# Reshaping an antibody interface against PilT

The target was the twitching motility protein PilT from Paenibacillus.

Target sequence: MIGTVVTLSRFLLDTNVCIYCLDGNPKIINYLGDIIRNPHNELILSVITEAELFSSTKVYNNPSLKAEISSFIDSTDEVKEITREIACTAGEIRAYFHQNLGKKIKLPDALIAATAIHLKATLVSNNDRDFTDALSRYETVYYNPVK

Starting antibody Fv: VH: QVQLQESGPGLVAPSQSLSITCTVSGFLSNLGLMNWVRQPPGKGLEWLGMIYNDGSTTYNSALKSRLSISKDNSKSQVFLKMNSLHTDDTARYYCARSLLFSLQYWGQGTTVTVSS VL: DIVLTQSPASLSASVGETVTITCRASGNLYNVLAWYQQKQGKSPQLLVYYKNRLKDGVPSRFSGSGSGTQYSLKINSLQPDDFGSYYCQHNDDEITFGGGTKLEIK

This is the structural model for those sequences.
Amino acid sequence: MIGTVVTLSRFLLDTNVCIYCLDGNPKIINYLGDIIRNPHNELILSVITEAELFSSTKVYNNPSLKAEISSFIDSTDEVKEITREIACTAGEIRAYFHQNLGKKIKLPDALIAATAIHLKATLVSNNDRDFTDALSRYETVYYNPVK
Amino acid sequence: QVQLQESGPGLVAPSQSLSITCTVSGFLSNLGLMNWVRQPPGKGLEWLGMIYNDGSTTYNSALKSRLSISKDNSKSQVFLKMNSLHTDDTARYYCARSLLFSLQYWGQGTTVTVSS
Amino acid sequence: DIVLTQSPASLSASVGETVTITCRASGNLYNVLAWYQQKQGKSPQLLVYYKNRLKDGVPSRFSGSGSGTQYSLKINSLQPDDFGSYYCQHNDDEITFGGGTKLEIK
């Protein structure tokens, strides 16, 4: 009994990683494969990413692309809604950027970062510039599988 | 609607090469995650290989020396080439698109007979 | 190299019955296991992926289960349209199919 710990690991995928997966990027496919093969891991999306995946007019006008995106989303373990606590944290991240870094982070990115913080999930993205700073005061892990 | 359509030669002699084209409609123009699968008459399914968006490939290791998969994004086409044909290569050949480790879209298949 | 062994190789059942098809692997599949249905003269169609997730549009009377090296597809309340062949599939560096199970009407 001593020394046995079962750890549930959560991975929140940013929109760009989802697009790379749908496009068939071999690095992303191999990375997600490693995550999925461990049953203690969970793949999670934000509702923000869901909105972004459906946002283009190309997708809007193409039922086959809609179906493929829906299948991808349904293949994940959870689509996380934005709670008031997540929204508050996203606002604080944006204020920190403005006040302490002299720059802006887009609200969708701040919401995704805040979601990763509240889930205690690894944030998986190819947006090092924003997410390194957004997560700098939190214990949340950021990983870029494209680098 | 996603449509995958295979076209091939029908009949090919042993020792020659097989070339099959998969024409894709309803997908993104970047033809990643396209797979080839064959089924001999009355038998099960055998995966042949897959192509990624950057043109890199993986193949069934038992057949790798005889296989080549390529694509032309501008034509929305994926190609299978198999060299040194045997009569055992007689099968229905399918193209299929994978997502998250499963084959979600399949073509109708095309039958290739390898015979003198 | 993973080998998938399906059982039974063939199965006769009546409409309304419940059947279970088994897929056994030579090594751990880590839940990366899919099930396909193929009707006579047609292309295979995905039913279940990642052990137990139903493809959109697949009736809920189909269900997948299992872990490790042993997985099952269960079909509740068989319908006439359910008869055909069923294949399990694993994806690692390569895609591997099981040998198939033929489900015939009794």

Every structure and outcome described here came from a model's prediction, not from an experiment.

## 1. HC F27N and LC Y30E

The first candidate changed the antibody's heavy chain (HC) and light chain (LC), each numbered sequentially. HC F27N replaced a ring that grazed target L65 and E68, and LC Y30E one that rested against target R37.

With both swaps included, binding was expected to drop far below that of the starting design, which remained the running best. No reliable pose emerged. Glutamate beside arginine looked complementary, but any attraction apparently could not offset the loss of one or both rings.

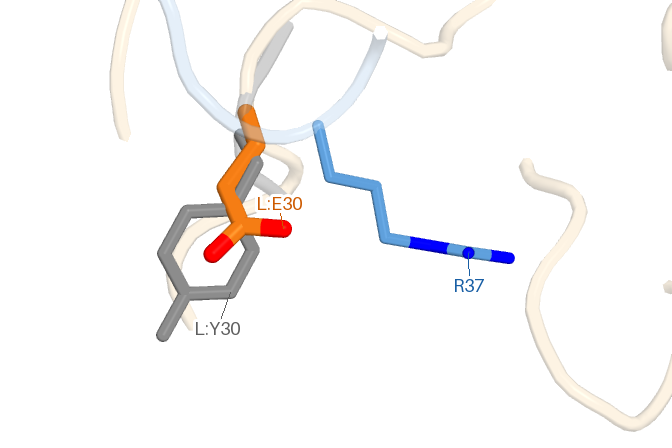
LC Y30E beside target R37, with the old side chain gray, the new one orange and the target blue. Dashes in these pictures mark polar contacts in a single prediction; the text follows the consensus of the predictions, so the two can differ.

## 2. HC Y105I and LC R53F

HC Y105I altered a residue that brushed target S64, A67 and E68. LC R53F replaced an arginine that hydrogen-bonded to the target S75 backbone and formed a salt bridge with target D77.

What these swaps did, basically, was cut predicted binding sharply. The antibody could not be placed with confidence. Phenylalanine's side chain can make neither of arginine's polar interactions, a plausible cause.

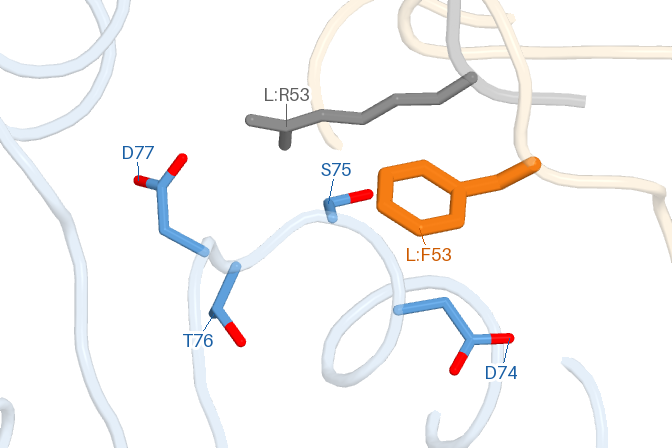
LC R53F with target D74, S75, T76 and D77.

## 3. HC L28F and HC L99Q

HC L28F enlarged a CDR-H1 leucine that scarcely reached target D23 and L65. HC L99Q replaced a CDR-H3 leucine lying against target S71 and F72.

With these swaps introduced, predicted affinity rose, and this candidate became the running best. HC F28 nestled against target V59 and I69, and its backbone hydrogen-bonded to target E68. HC Q99 stayed against target F72 and added a hydrogen bond to target S71. Either fuller hydrophobic packing or a polar partner for the serine could explain the gain.

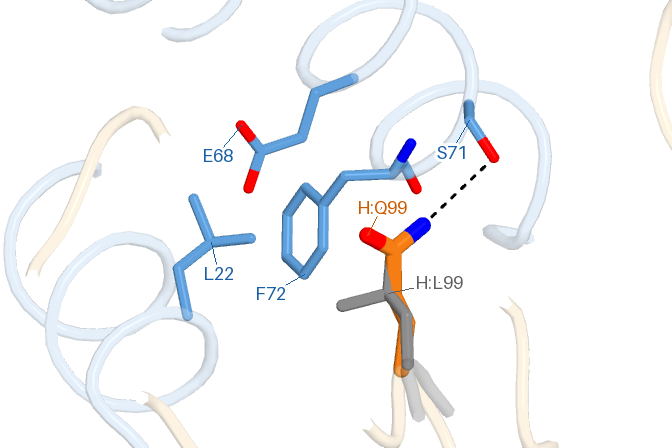
HC L99Q among target L22, E68, S71 and F72.

## 4. LC Y49I and LC R53T

LC Y49I replaced a framework ring resting on target S75, while LC R53T shortened the residue bonded to target S75 and D77.

Had these swaps been made, binding would probably have been severely compromised, according to the model. It found no dependable pose. Threonine is short and uncharged, so the salt bridge was presumably lost, though removing the ring may also have mattered.

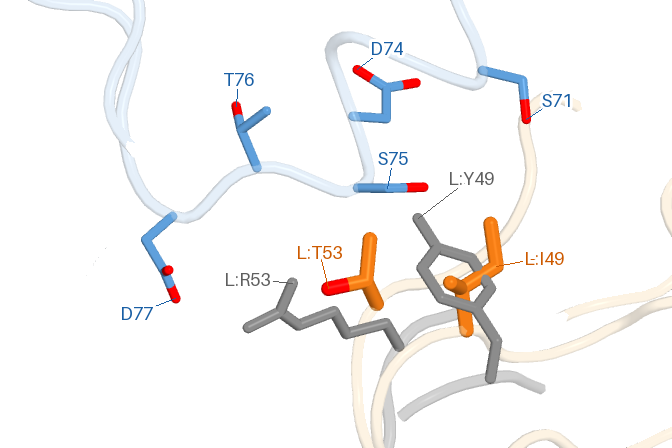
LC R53T and Y49I with target S71, D74, S75, T76 and D77.

## 5. HC F28S and HC S29T

HC F28S removed the ring lying against target V59 and I69. HC S29T added a methyl group to a serine hydrogen-bonded to target D23.

Status of this pair: predicted affinity greatly diminished versus the running best. HC S28 only skimmed target K58, HC T29 made no lasting contact, and HC L100 left target F72. CDR-H1 seemed to have lost both a hydrophobic anchor and a polar one.

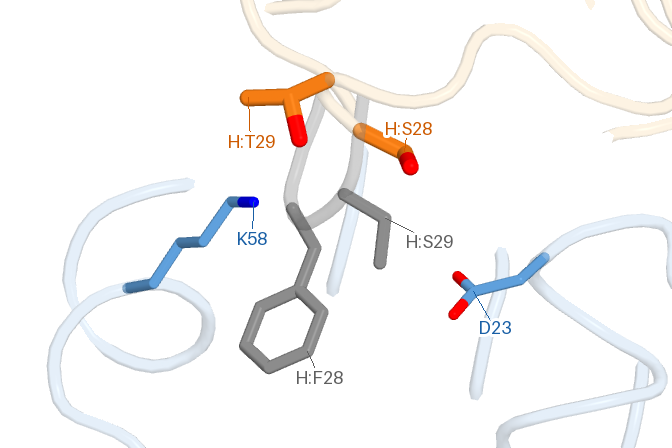
HC F28S and S29T near target D23 and K58, with the old binder laid onto the new pose.

## 6. HC L33Y and HC Y52N

HC L33Y enlarged a residue touching target I29, and HC Y52N shrank one covering target P26 and I29.

Once both swaps were considered, binding was expected to decrease steeply relative to the running best. No trustworthy pose resulted. Asparagine probably suited this nonpolar patch poorly, and the added tyrosine may have crowded it.

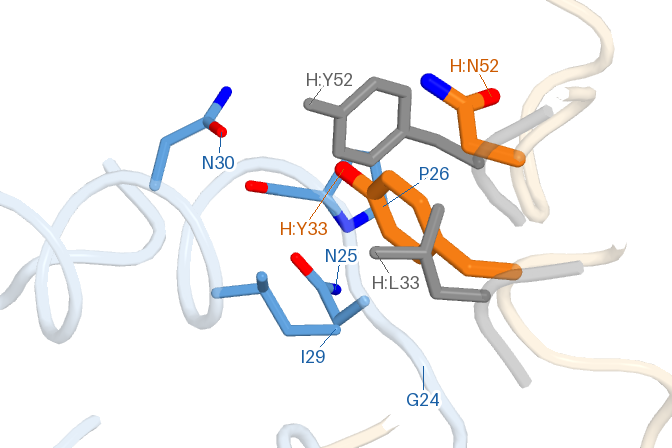
HC L33Y and Y52N with target G24, N25, P26, I29 and N30.

## 7. HC Y105L and LC Y49F

HC Y105L replaced a tyrosine that grazed target E68. LC Y49F removed the hydroxyl from the ring on target S75.

In essence, the swaps greatly reduced predicted binding. HC L105 had no stable contact and HC F27 lost its packing against target E68, yet LC F49 touched target D74 and S75, and hydrogen bonds appeared elsewhere. The contacts did not explain so large a drop.

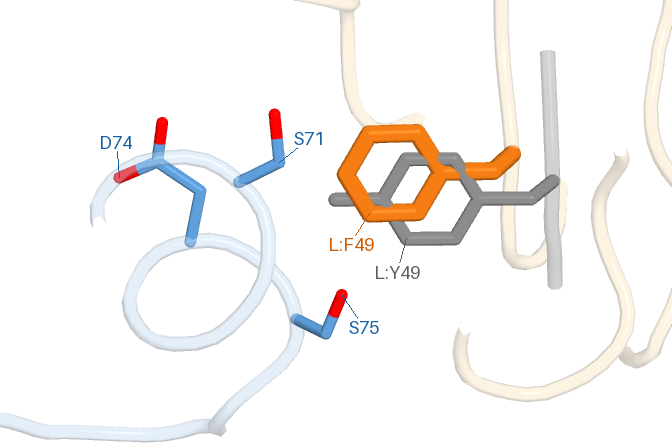
LC Y49F beside target S71, D74 and S75.

## 8. HC Y52H and LC Y50F

HC Y52H put a smaller ring where tyrosine covered target P26 and I29. LC Y50F changed a tyrosine that leaned on target I36 and hydrogen-bonded to its backbone.

With this pair introduced, computed affinity fell markedly. HC H52 kept target P26 but lost I29. LC F50 touched target I36 and S75 without the hydrogen bond. Either loss could have contributed.

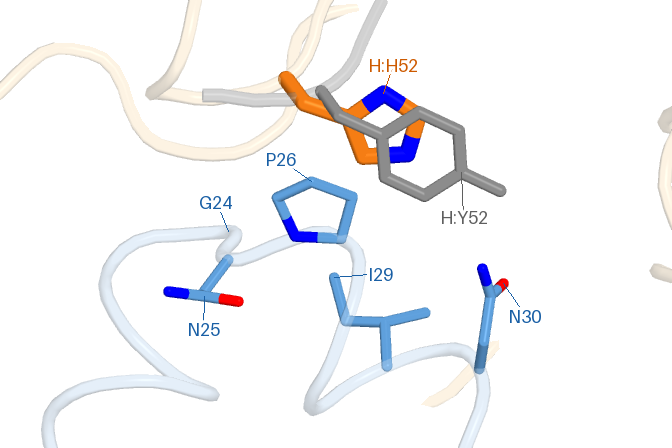
HC Y52H with target G24, N25, P26, I29 and N30.

## 9. HC F27N and HC Y52L

HC F27N removed a ring that lay against target E68 in the running best. HC Y52L replaced the ring over target P26 and I29.

If both swaps were made, the prediction was that binding would be badly weakened. The model gave no convincing pose. Leucine is hydrophobic but lacks tyrosine's flat face, which may have mattered. However, HC F27N also featured in the first candidate and could have been responsible alone.

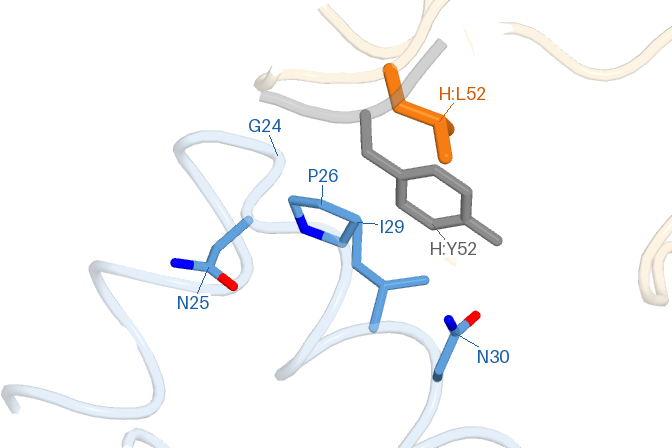
HC Y52L with target G24, N25, P26, I29 and N30.

## 10. HC S56Y and HC R97K

HC S56Y enlarged a serine that just reached target P26. HC R97K replaced an arginine that bonded to the target L22 backbone and formed a salt bridge with target E68.

Status of these swaps: modelled affinity far below the running best. The pose was uncertain. Lysine kept the charge but may have been unable to bridge two partners as arginine's forked tip did. The bulky tyrosine was another suspect.

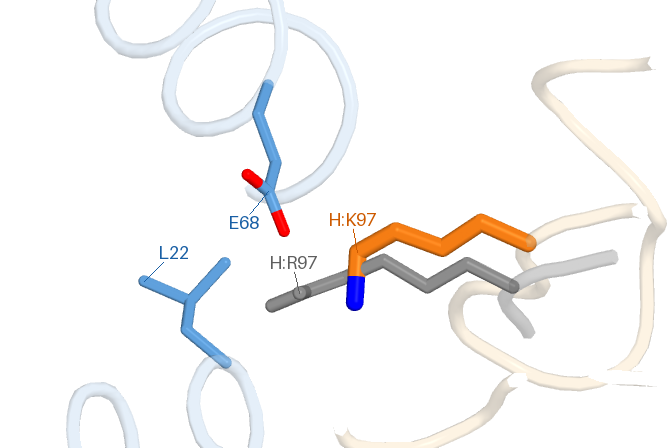
HC R97K with target L22 and E68.

## 11. HC S102R and LC N91Q

HC S102R lengthened a residue with no persistent target contact. LC N91Q changed one whose backbone hydrogen-bonded to target R37.

Once these swaps were included, binding was expected to increase, making this the running best. HC R102 hydrogen-bonded to both the side chain and backbone of target S71, while LC Q91 lost steady contact. HC F28 gained target L65, and HC L100 traded target F72 for C21 and I29. Arginine's reach and this repacking probably outweighed the losses, which included LC Y50's hydrogen bond to target I36.

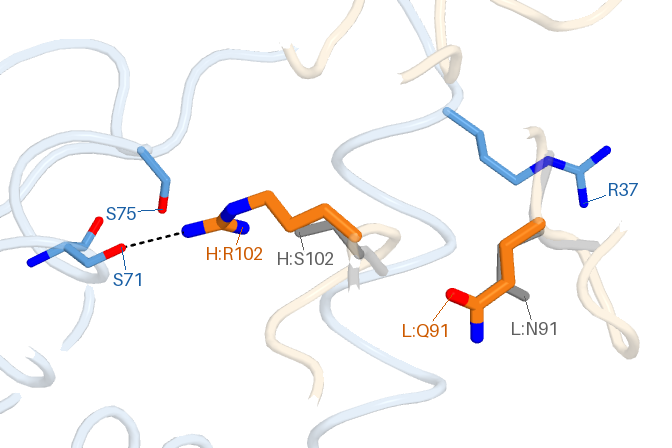
HC S102R and LC N91Q with target R37, S71 and S75.

## 12. HC Y52R and LC D56Y

HC Y52R put a charge in place of the ring on target P26 and I29. LC D56Y changed a residue that brushed target D74.

What this pair did was lower predicted binding substantially. LC Y56 remained marginal, HC R52 kept only target P26, and nearby contacts with target G24 and N25 disappeared. As with histidine, reduced cover of target I29 was a likely cost.

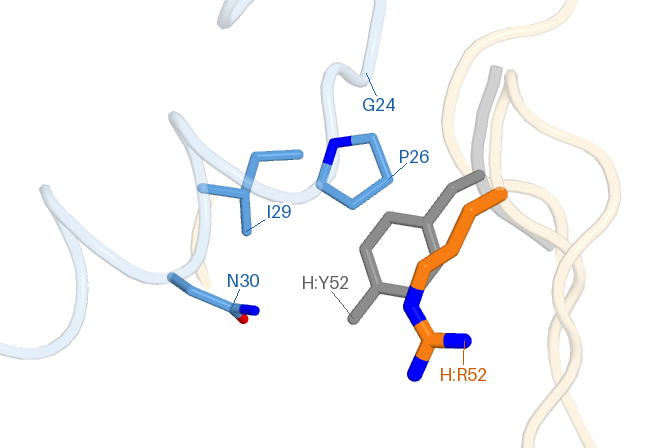
HC Y52R with target G24, P26, I29 and N30.

## 13. HC L100F and LC V32P

HC L100F enlarged a leucine seated among target C21, I29, L32 and I36. LC V32P replaced a valine that skimmed target R37.

With both introduced, predicted affinity fell a long way. HC F100 kept target L32 and I36 and reached L43, F72 and S75. LC P32 met target I36, and new polar bonds formed elsewhere. These contacts did not account for the decline, though the ring or the proline may have strained a loop.

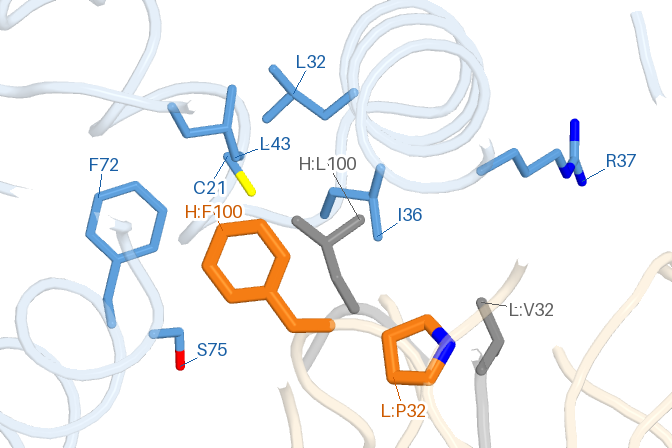
HC L100F and LC V32P among target C21, L32, I36, R37, L43, F72 and S75.

## 14. HC N53Q and LC Y30Q

HC N53Q extended a residue lying along target D23, G24 and N25 and bonded to the first two. LC Y30Q replaced the ring against target R37.

Had these swaps been made, binding would be expected to stay about the same, so the running best stood. HC Q53 lost the bond to target D23 but kept its backbone-to-backbone bond with target G24, and LC Q30 still touched target R37. Neither original side chain appeared essential.

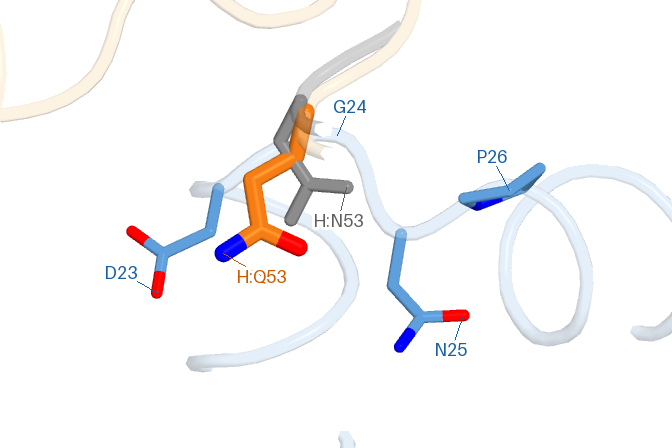
HC N53Q along target D23, G24, N25 and P26.

## 15. HC F101L and LC Y30G

HC F101L trimmed a residue touching target G33, I36 and R37. LC Y30G removed another side chain resting on target R37.

Status of this candidate: predicted affinity improved, and it became the running best. HC L101 retained target G33 and I36, while LC G30 only grazed target R37 and P39. Hydrogen bonds returned between LC Q91 and target R37, HC F28 and target E68, and HC S29 and target D23. Less bulk around target R37 may have let the antibody settle more comfortably.

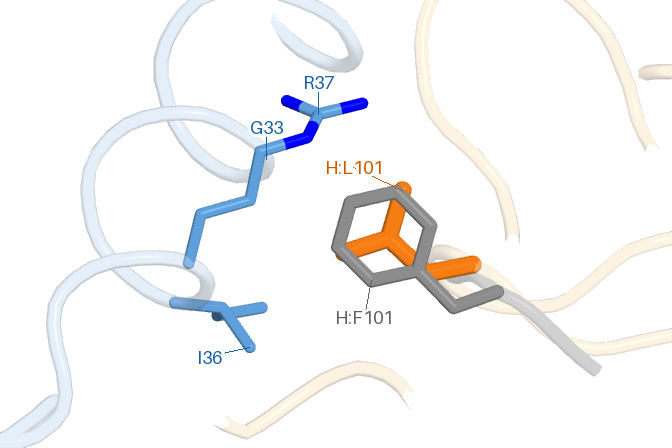
HC F101L beside target G33, I36 and R37.

## 16. HC S29V and HC N53S

HC S29V removed a hydroxyl bonded to target D23. HC N53S shortened a residue bonded to the backbones of target D23 and G24.

Once both were considered, binding was expected to stay roughly level with the running best, which was kept. HC V29 bonded to target D23 through its own backbone, and HC S53 bonded to the backbones of target G24 and N25. These substitutes plausibly offset the lost bonds.

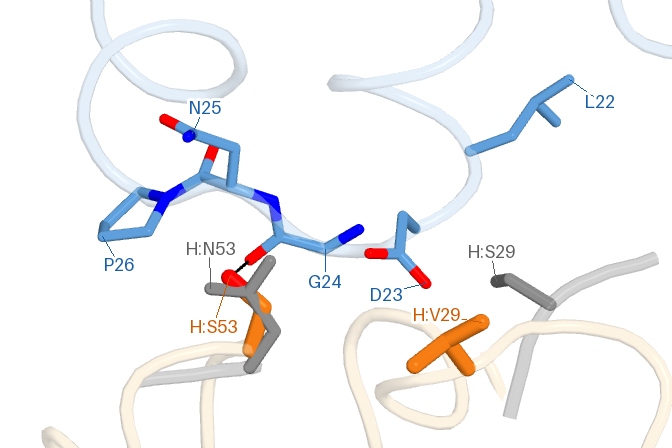
HC N53S and S29V with target L22, D23, G24, N25 and P26.

## The final design and what the predictions favored

Candidate 15 was the overall best, with a confidently modelled interface and far better predicted binding than the start. It carried HC L28F, L99Q, F101L and S102R, plus LC Y30G and N91Q.

Final sequence: VH: QVQLQESGPGLVAPSQSLSITCTVSGFFSNLGLMNWVRQPPGKGLEWLGMIYNDGSTTYNSALKSRLSISKDNSKSQVFLKMNSLHTDDTARYYCARSQLLRLQYWGQGTTVTVSS VL: DIVLTQSPASLSASVGETVTITCRASGNLGNVLAWYQQKQGKSPQLLVYYKNRLKDGVPSRFSGSGSGTQYSLKINSLQPDDFGSYYCQHQDDEITFGGGTKLEIK

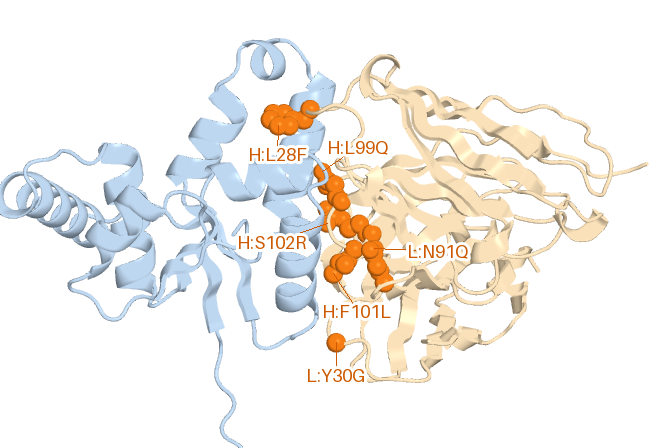
The final complex, with the target pale blue, the binder pale orange and side chains that differ from the start as orange spheres.

Because swaps came in pairs, each single-position preference remained an inference. The predictions favored hydrophobic anchors on the target's helices: an aromatic ring at HC 28 against target I19, L22, V59 and I69, tyrosine at HC 52 over target P26 and I29, and leucines at HC 100 and 101 around target I36.

They also favored arginines at HC 97 and LC 53, which paired with target E68 and D77 respectively while bonding to the target backbone. Long polar side chains suited HC 99 and 102 near target S71, although HC R102's bonds were not evident in the final complex. HC 29 and 53 tolerated alternatives that kept backbone hydrogen bonds, and LC 30 needed no side chain.

The predictions argued against replacing HC Y52, HC R97 or LC R53, removing the rings at HC 27 and 28, or enlarging HC L100 alongside a proline at LC 32. Candidates that changed HC Y105 or LC Y49 also fared poorly, despite the modest contacts of those residues.